Q: The target is a bacterial DUF2171 domain-containing protein: MVDVSQIQEHAEVIGADGTHVGTVDHVQGDRIKLTKNDSPQTEDGQGAKHHFISIGLVADIEDGKVRLSANGAEAVQFEEEE

The starting design is an antibody Fv: VH: QVQLQQSGPRLVRPSQTLSLTCAISGDSVSSTNYMWSWIRQSPSRGLEWLGRTLWSGGPYNKYAVSVESRITVNPDTSRNQFTLQLNSVTPEDTALYYCARAVVRSPFSIYFDYWGQGTLVTVSS VL: QSALTQPASVSGSPGQSITISCTGTSSEVGRFPSVHWYQQHPDKAPKVLLYEDSKRASGVSSRFSGSKSGNTASLTISGLQAEDQADYHCQSTLNPRRTVFGGGTKLTVL

Co-folded model of the target and the binder:
Amino acid sequence: MVDVSQIQEHAEVIGADGTHVGTVDHVQGDRIKLTKNDSPQTEDGQGAKHHFISIGLVADIEDGKVRLSANGAEAVQFEEEE
Amino acid sequence: QVQLQQSGPRLVRPSQTLSLTCAISGDSVSSTNYMWSWIRQSPSRGLEWLGRTLWSGGPYNKYAVSVESRITVNPDTSRNQFTLQLNSVTPEDTALYYCARAVVRSPFSIYFDYWGQGTLVTVSS
Amino acid sequence: QSALTQPASVSGSPGQSITISCTGTSSEVGRFPSVHWYQQHPDKAPKVLLYEDSKRASGVSSRFSGSKSGNTASLTISGLQAEDQADYHCQSTLNPRRTVFGGGTKLTVL
Repeated sequence: MVDVSQIQEHAEVIGADGTHVGTVDHVQGDRIKLTKNDSPQTEDGQGAKHHFISIGLVADIEDGKVRLSANGAEAVQFEEEE
Repeated sequence: QVQLQQSGPRLVRPSQTLSLTCAISGDSVSSTNYMWSWIRQSPSRGLEWLGRTLWSGGPYNKYAVSVESRITVNPDTSRNQFTLQLNSVTPEDTALYYCARAVVRSPFSIYFDYWGQGTLVTVSS
Repeated sequence: QSALTQPASVSGSPGQSITISCTGTSSEVGRFPSVHWYQQHPDKAPKVLLYEDSKRASGVSSRFSGSKSGNTASLTISGLQAEDQADYHCQSTLNPRRTVFGGGTKLTVL
């Protein structure tokens, strides 16, 4: 069980395969809020917004990075727009 | 080596459903590392992304807004293929259709490293 | 609309260098959005040439190089050869649901 309190601001979030997913802004409830600068435009084109990844996807914290249990393609599919 | 082999009818009448199949060899449609995509090309619109499927314990699909009411992409893990269905076609859907494997490098970087051979589909009475 | 801007055509003689530009908004081409390049010979599918602005796909000659400055990406072909005569497309990702392509550039080798 990953200790959520060890998820640090500015940590890189990577998929199980090492693919870059985003950068931690902070933990917000049961989700990791990613920094706006490292998040794509909203699907409707309304500008930059934060994106979120479920804490349930976190597999490990290693070398200051948050490693997900899902590969990068899966994480990109499952991230939520603000 | 990965190869994508397309099949399907080349002539479809208006209001009918366009159906194409993309068979994969050298990789698996159930691979969680890749997304499996359909892209079409026409003289008036150039290359246009239509949609994709991702397998993760089941299919997860995303579609371009312009076609999302008419499109379905279905993976078939037993046959190692995925299909495009585009309903209610009009002559504006006449295009060269490609399937492609998408490589995800980050949310800002998704590109297509293997493409099928292309299928010219004409929508005409 | 979300089409990337490319010149409609460019030409060069064998042995010369040419550059094809690809311009978009900051959300299409910039610090974070990567630009990818595809080569398409007549009656053939596109083939990935460069990815992530400047990385060459497997088997692609070092004569092909890419760069990005501001909101413009560039593909440079040095030592131009007859086989380089093709259409070239740039592409970026706005978000996981929106892939945008350039209008394409026809390269003629004189």

How does it sit?

A: Structures and binding effects here are predictions; no binder has been made or tested. Numbering runs sequentially along each chain, and residues not marked heavy or light are the target's. The heavy chain covers the target helix from G72 to F78, while CDR-H3 and the light chain meet the loop from N37 to E43.

Q: Would heavy M35L with heavy P107L be worth keeping?

A: Yes, predicted binding improves, and this becomes the working design. Heavy L35 in CDR-H1 keeps methionine's contact with A73 and adds Q77. Heavy L107 in CDR-H3 trades P40 for H51 while staying against V21 and V76. Leucine plausibly suits these largely nonpolar spots, though neither mutation can be credited alone.

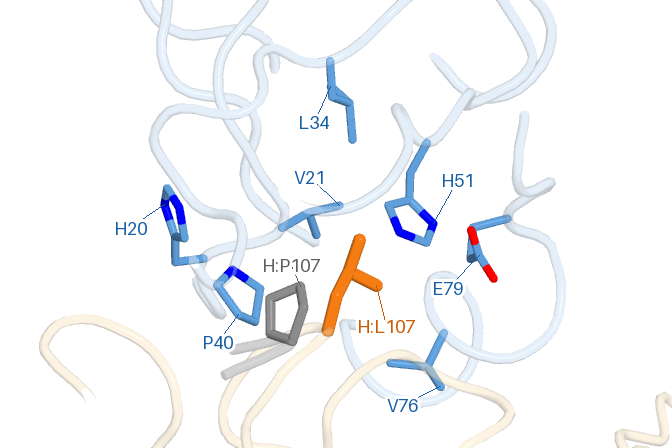
Heavy P107L near V21, H51 and V76, with the old side chain gray, the new one orange and target residues blue. Dashes in these pictures mark polar contacts in a single prediction; the description keeps to bonds found in a majority of the models.

Q: With heavy T53L and L54K, does the binder become less sticky?

A: Yes, far less in the prediction, and no reliable pose emerges. In CDR-H2, heavy T53 only grazes Q77, but heavy L54 rests against A73, E74 and Q77, where lysine may be costly to bury.

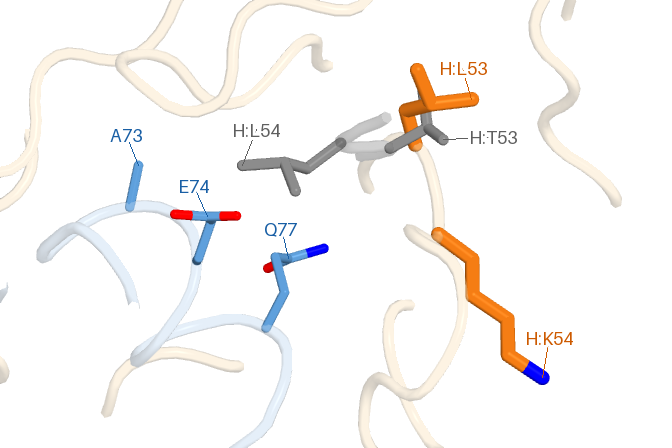
Heavy T53L and L54K, overlaid on the earlier pose beside A73, E74 and Q77.

Q: Is heavy L35K with light F32N deleterious?

A: Yes, severely so for computed binding, and the mutant cannot be placed with confidence. Heavy L35 contacts A73 and Q77, and light F32 lies along N37 to S39. A charge against the helix may be the trouble, but this pair cannot establish that.

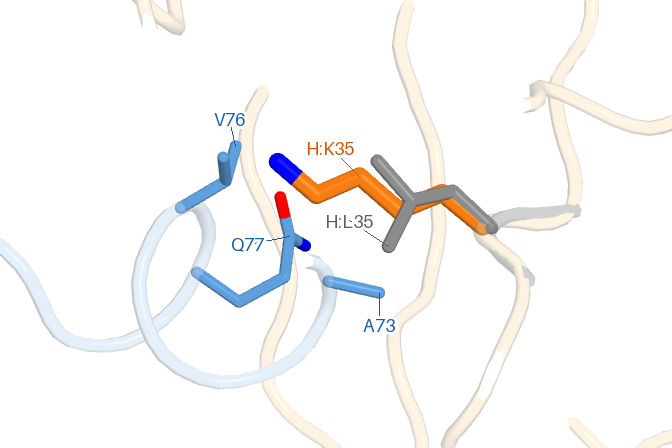
Heavy L35K, overlaid on the earlier pose beside A73, V76 and Q77.

Q: Would heavy L54G with heavy N61H be worth adopting?

A: No, predicted binding declines. Glycine gives up leucine's packing on the helix and only brushes Q77, as heavy position 61 does before and after. Lost hydrophobic cover is the likelier cause.

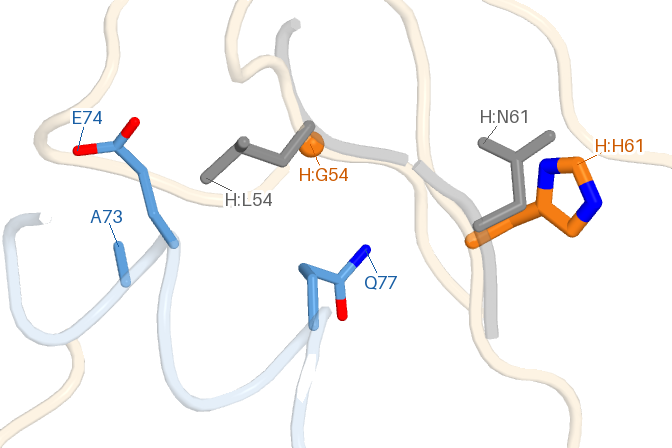
Heavy L54G and N61H near A73, E74 and Q77.

Q: Do light G30K and F32N make the binder less sticky?

A: No, it is predicted to be stickier, and both join the working design. Neither new CDR-L1 residue holds a steady contact here, and phenylalanine's packing on N37 to S39 disappears. Elsewhere, light T25 reaches E43 and light L94 reaches P40. Lysine may suit this acidic target, but the contacts do not clearly explain the gain.

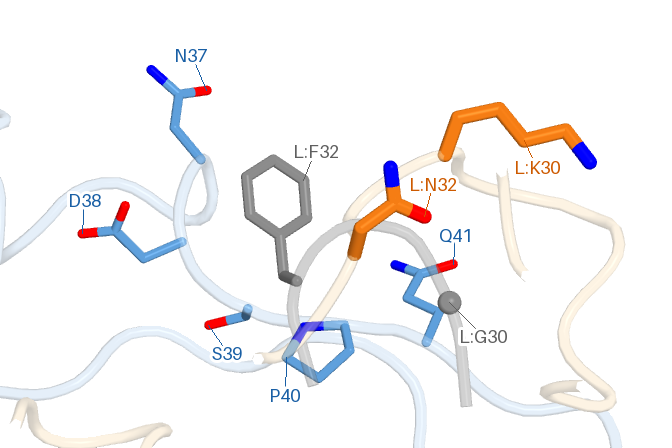
Light G30K and F32N beside the target loop from N37 to Q41.

Q: Is light R98N deleterious to binding?

A: No, it is computed to be neutral, and is not carried forward. This CDR-L3 arginine only skims T42 and asparagine makes no lasting contact, so little seems at stake.

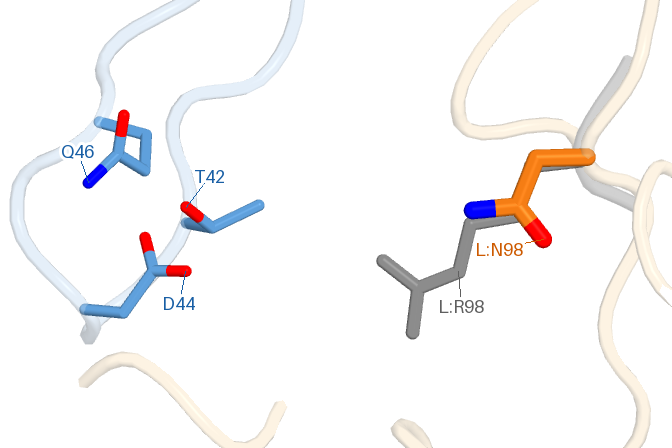
Light R98N near T42, D44 and Q46.

Q: Would heavy S56W with light P33I be worth keeping?

A: No, modelled binding falls sharply. Tryptophan touches E74 and F78 but forfeits serine's hydrogen bond to E74, and heavy L54 loses A73. Light position 33 meets P40 either way. The bulky ring may unsettle CDR-H2.

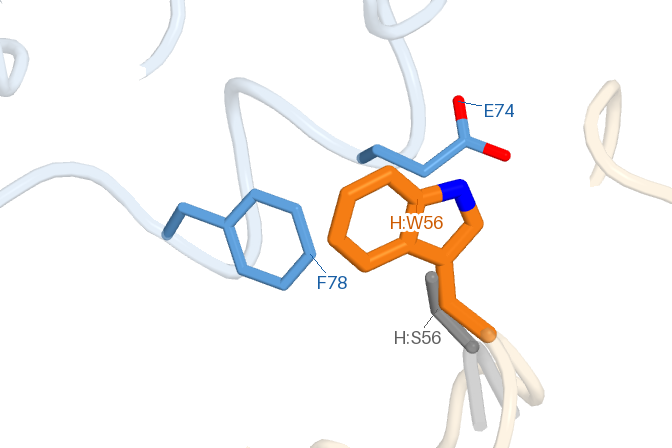
Heavy S56W beside E74 and F78.

Q: With heavy L54H and N61R, is the binder less sticky?

A: Yes, it is expected to be much less so, and its pose is uncertain. Heavy N61 hardly reaches Q77, so suspicion falls on putting a polar ring where leucine fits against the helix.

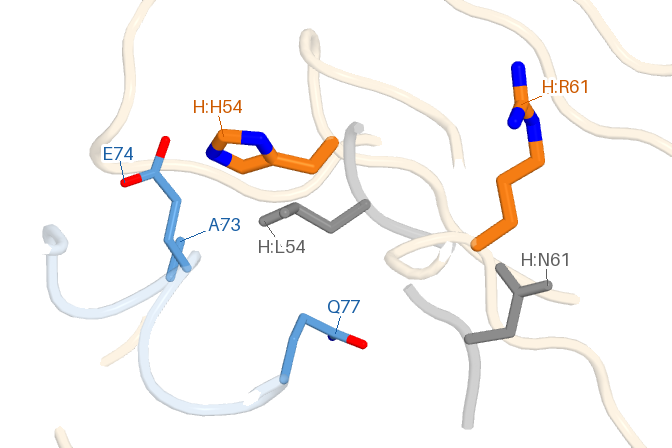
Heavy L54H and N61R, overlaid on the earlier pose beside A73, E74 and Q77.

Q: Is heavy I110W with light P96K deleterious?

A: No, the prediction is neutral, and the working design stands. Tryptophan keeps isoleucine's contact with V76, while lysine gives up proline's packing on H51 and E79 and just grazes E81. Helix contacts are both gained and lost elsewhere, perhaps cancelling out.

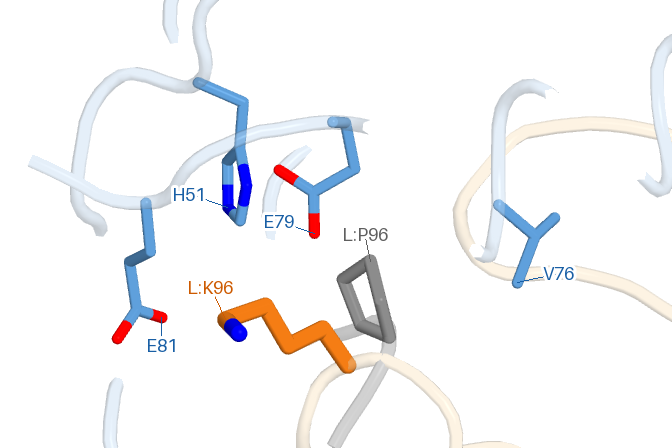
Light P96K near H51, V76, E79 and E81.

Q: If light R31H were adopted, would it be worth keeping?

A: Yes, predicted binding improves, and it enters the working design. Arginine lies against K36, N37 and S39, hydrogen-bonding to the backbone of K36 and S39. Histidine instead rests on Q41, and both it and light S27 bond with Q41 backbone to backbone. CDR-L1 seems to settle better along the target loop.

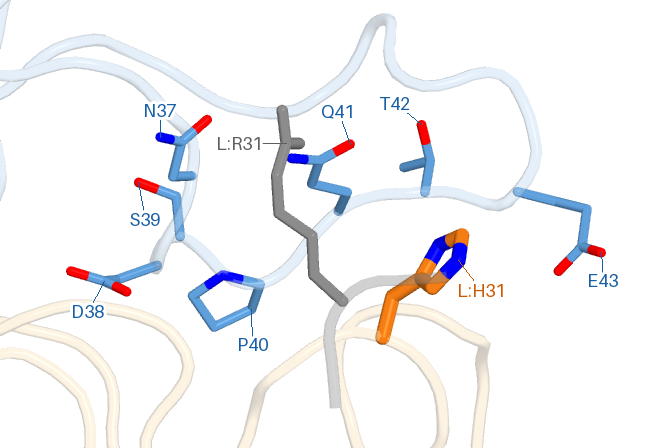
Light R31H beside the target loop from N37 to E43.

Q: Do heavy F108H and light N95D make the binder less sticky?

A: Yes, computed binding weakens. Heavy F108 covers D38, S39, P40 and H51; histidine hydrogen-bonds to H51 but loses D38. The aspartate sits near E81, where like charges may repel. Light N32 also loses the hydrogen bonds it now makes to the backbone of N37 and S39.

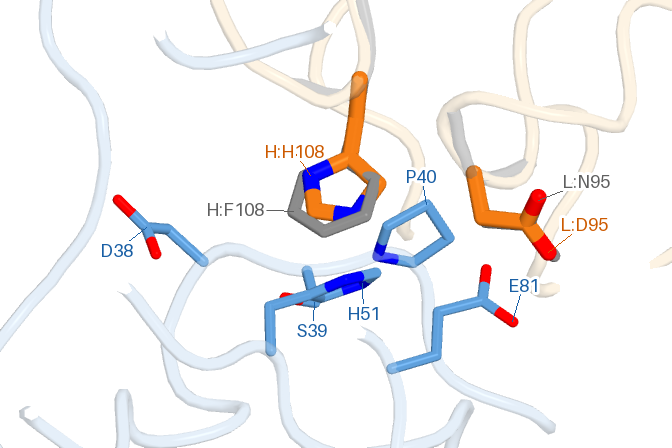
Heavy F108H and light N95D near D38, S39, P40, H51 and E81.

Q: Is heavy F108Y with light N95S deleterious?

A: Yes, it is predicted to be. Tyrosine keeps phenylalanine's packing and adds a hydrogen bond to H51, while light position 95 stays marginal. Light N32 again loses its bonds to the loop, so the added hydroxyl may disturb its surroundings.

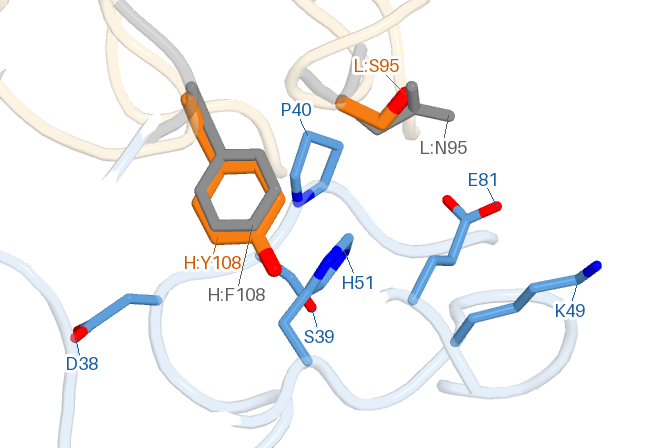
Heavy F108Y and light N95S near D38, S39, P40, H51 and E81.

Q: Would heavy T32S be worth adopting?

A: Not especially; modelled binding barely changes, so threonine stays. Both residues touch E74 and hydrogen-bond to N71, serine through the backbone, suggesting the methyl group matters little.

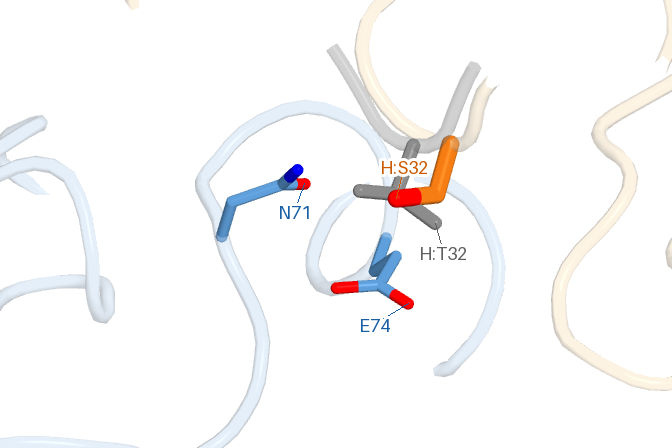
Heavy T32S beside N71 and E74.

Q: With heavy F108Y and light L94G, does the binder become less sticky?

A: Yes, the predicted loss is large. Tyrosine retains the ring's packing and adds hydrogen bonds to S39 and H51, and light position 94 only brushes P40 either way. The contacts do not explain the drop, though glycine might loosen CDR-L3.

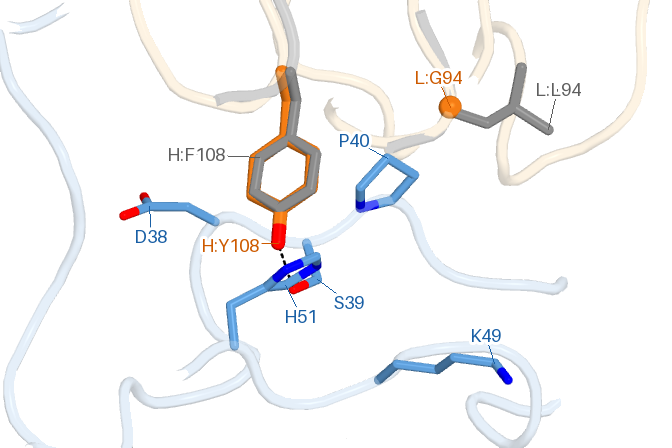
Heavy F108Y and light L94G near D38, S39, P40 and H51.

Q: Is heavy L54D deleterious?

A: Yes, strongly so in the prediction. Aspartate keeps Q77 but loses A73 and E74, and heavy S56 lets go of E74 too. This lone mutation shows that the position matters, probably because a short acid covers the helix poorly and repels E74.

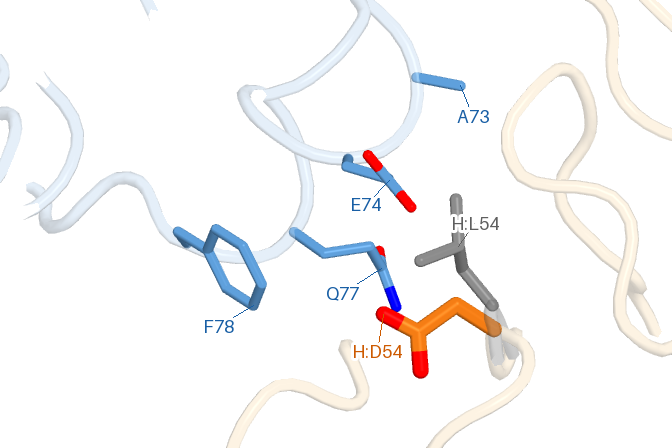
Heavy L54D near A73, E74, Q77 and F78.

Q: Would heavy R52S with heavy F108T be worth keeping?

A: No, computed binding declines. Serine has a backbone hydrogen bond to Q77 but lacks arginine's packing there, and threonine retains only D38 among phenylalanine's partners. Light K30 also loses a salt bridge to E43. Both replacements may be too short.

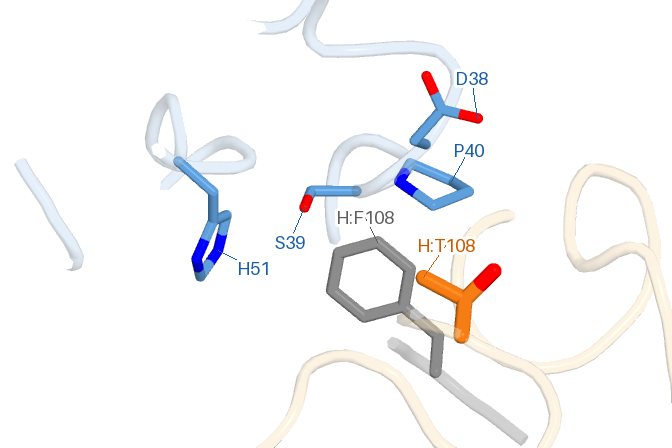
Heavy F108T near D38, S39, P40 and H51.

Q: Which design is best overall?

A: The one carrying heavy M35L and P107L with light G30K, R31H and F32N. It is predicted to bind far better than the start, with a confidently modelled interface: VH: QVQLQQSGPRLVRPSQTLSLTCAISGDSVSSTNYLWSWIRQSPSRGLEWLGRTLWSGGPYNKYAVSVESRITVNPDTSRNQFTLQLNSVTPEDTALYYCARAVVRSLFSIYFDYWGQGTLVTVSS VL: QSALTQPASVSGSPGQSITISCTGTSSEVKHNPSVHWYQQHPDKAPKVLLYEDSKRASGVSSRFSGSKSGNTASLTISGLQAEDQADYHCQSTLNPRRTVFGGGTKLTVL

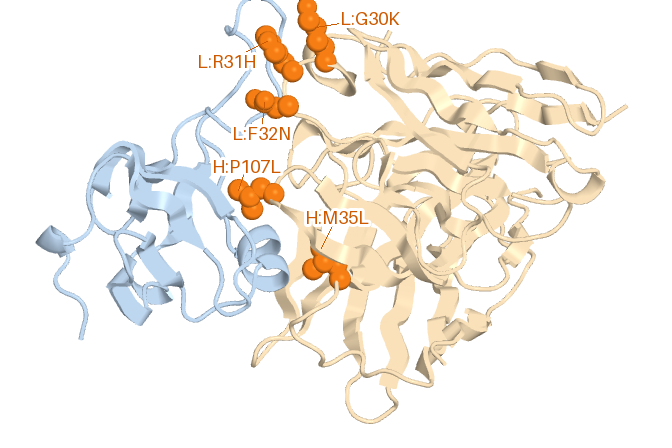
The final complex, with the target pale blue, the binder pale orange and side chains that differ from the start as orange spheres.

Q: What does this target want from a binder?

A: The predictions favor leucines against the helix and neighboring strands: most clearly heavy L54, with heavy L35 and L107 supported as a pair. Around them, heavy R52 hydrogen-bonds to Q77 and the small heavy S56 to E74. Along the target loop, they favor phenylalanine at heavy 108 and a polar CDR-L1, with light H31 on Q41, light N32 at N37 and S39, and light K30 opposite E43.

They disfavor charge, a polar ring or glycine at heavy 54, lysine at heavy 35, bulk at heavy 56, smaller or more polar residues at heavy 108, glycine at light 94 and an acid near E81. Apart from heavy L54D, those cautions rest on paired mutations, so each one's share is uncertain.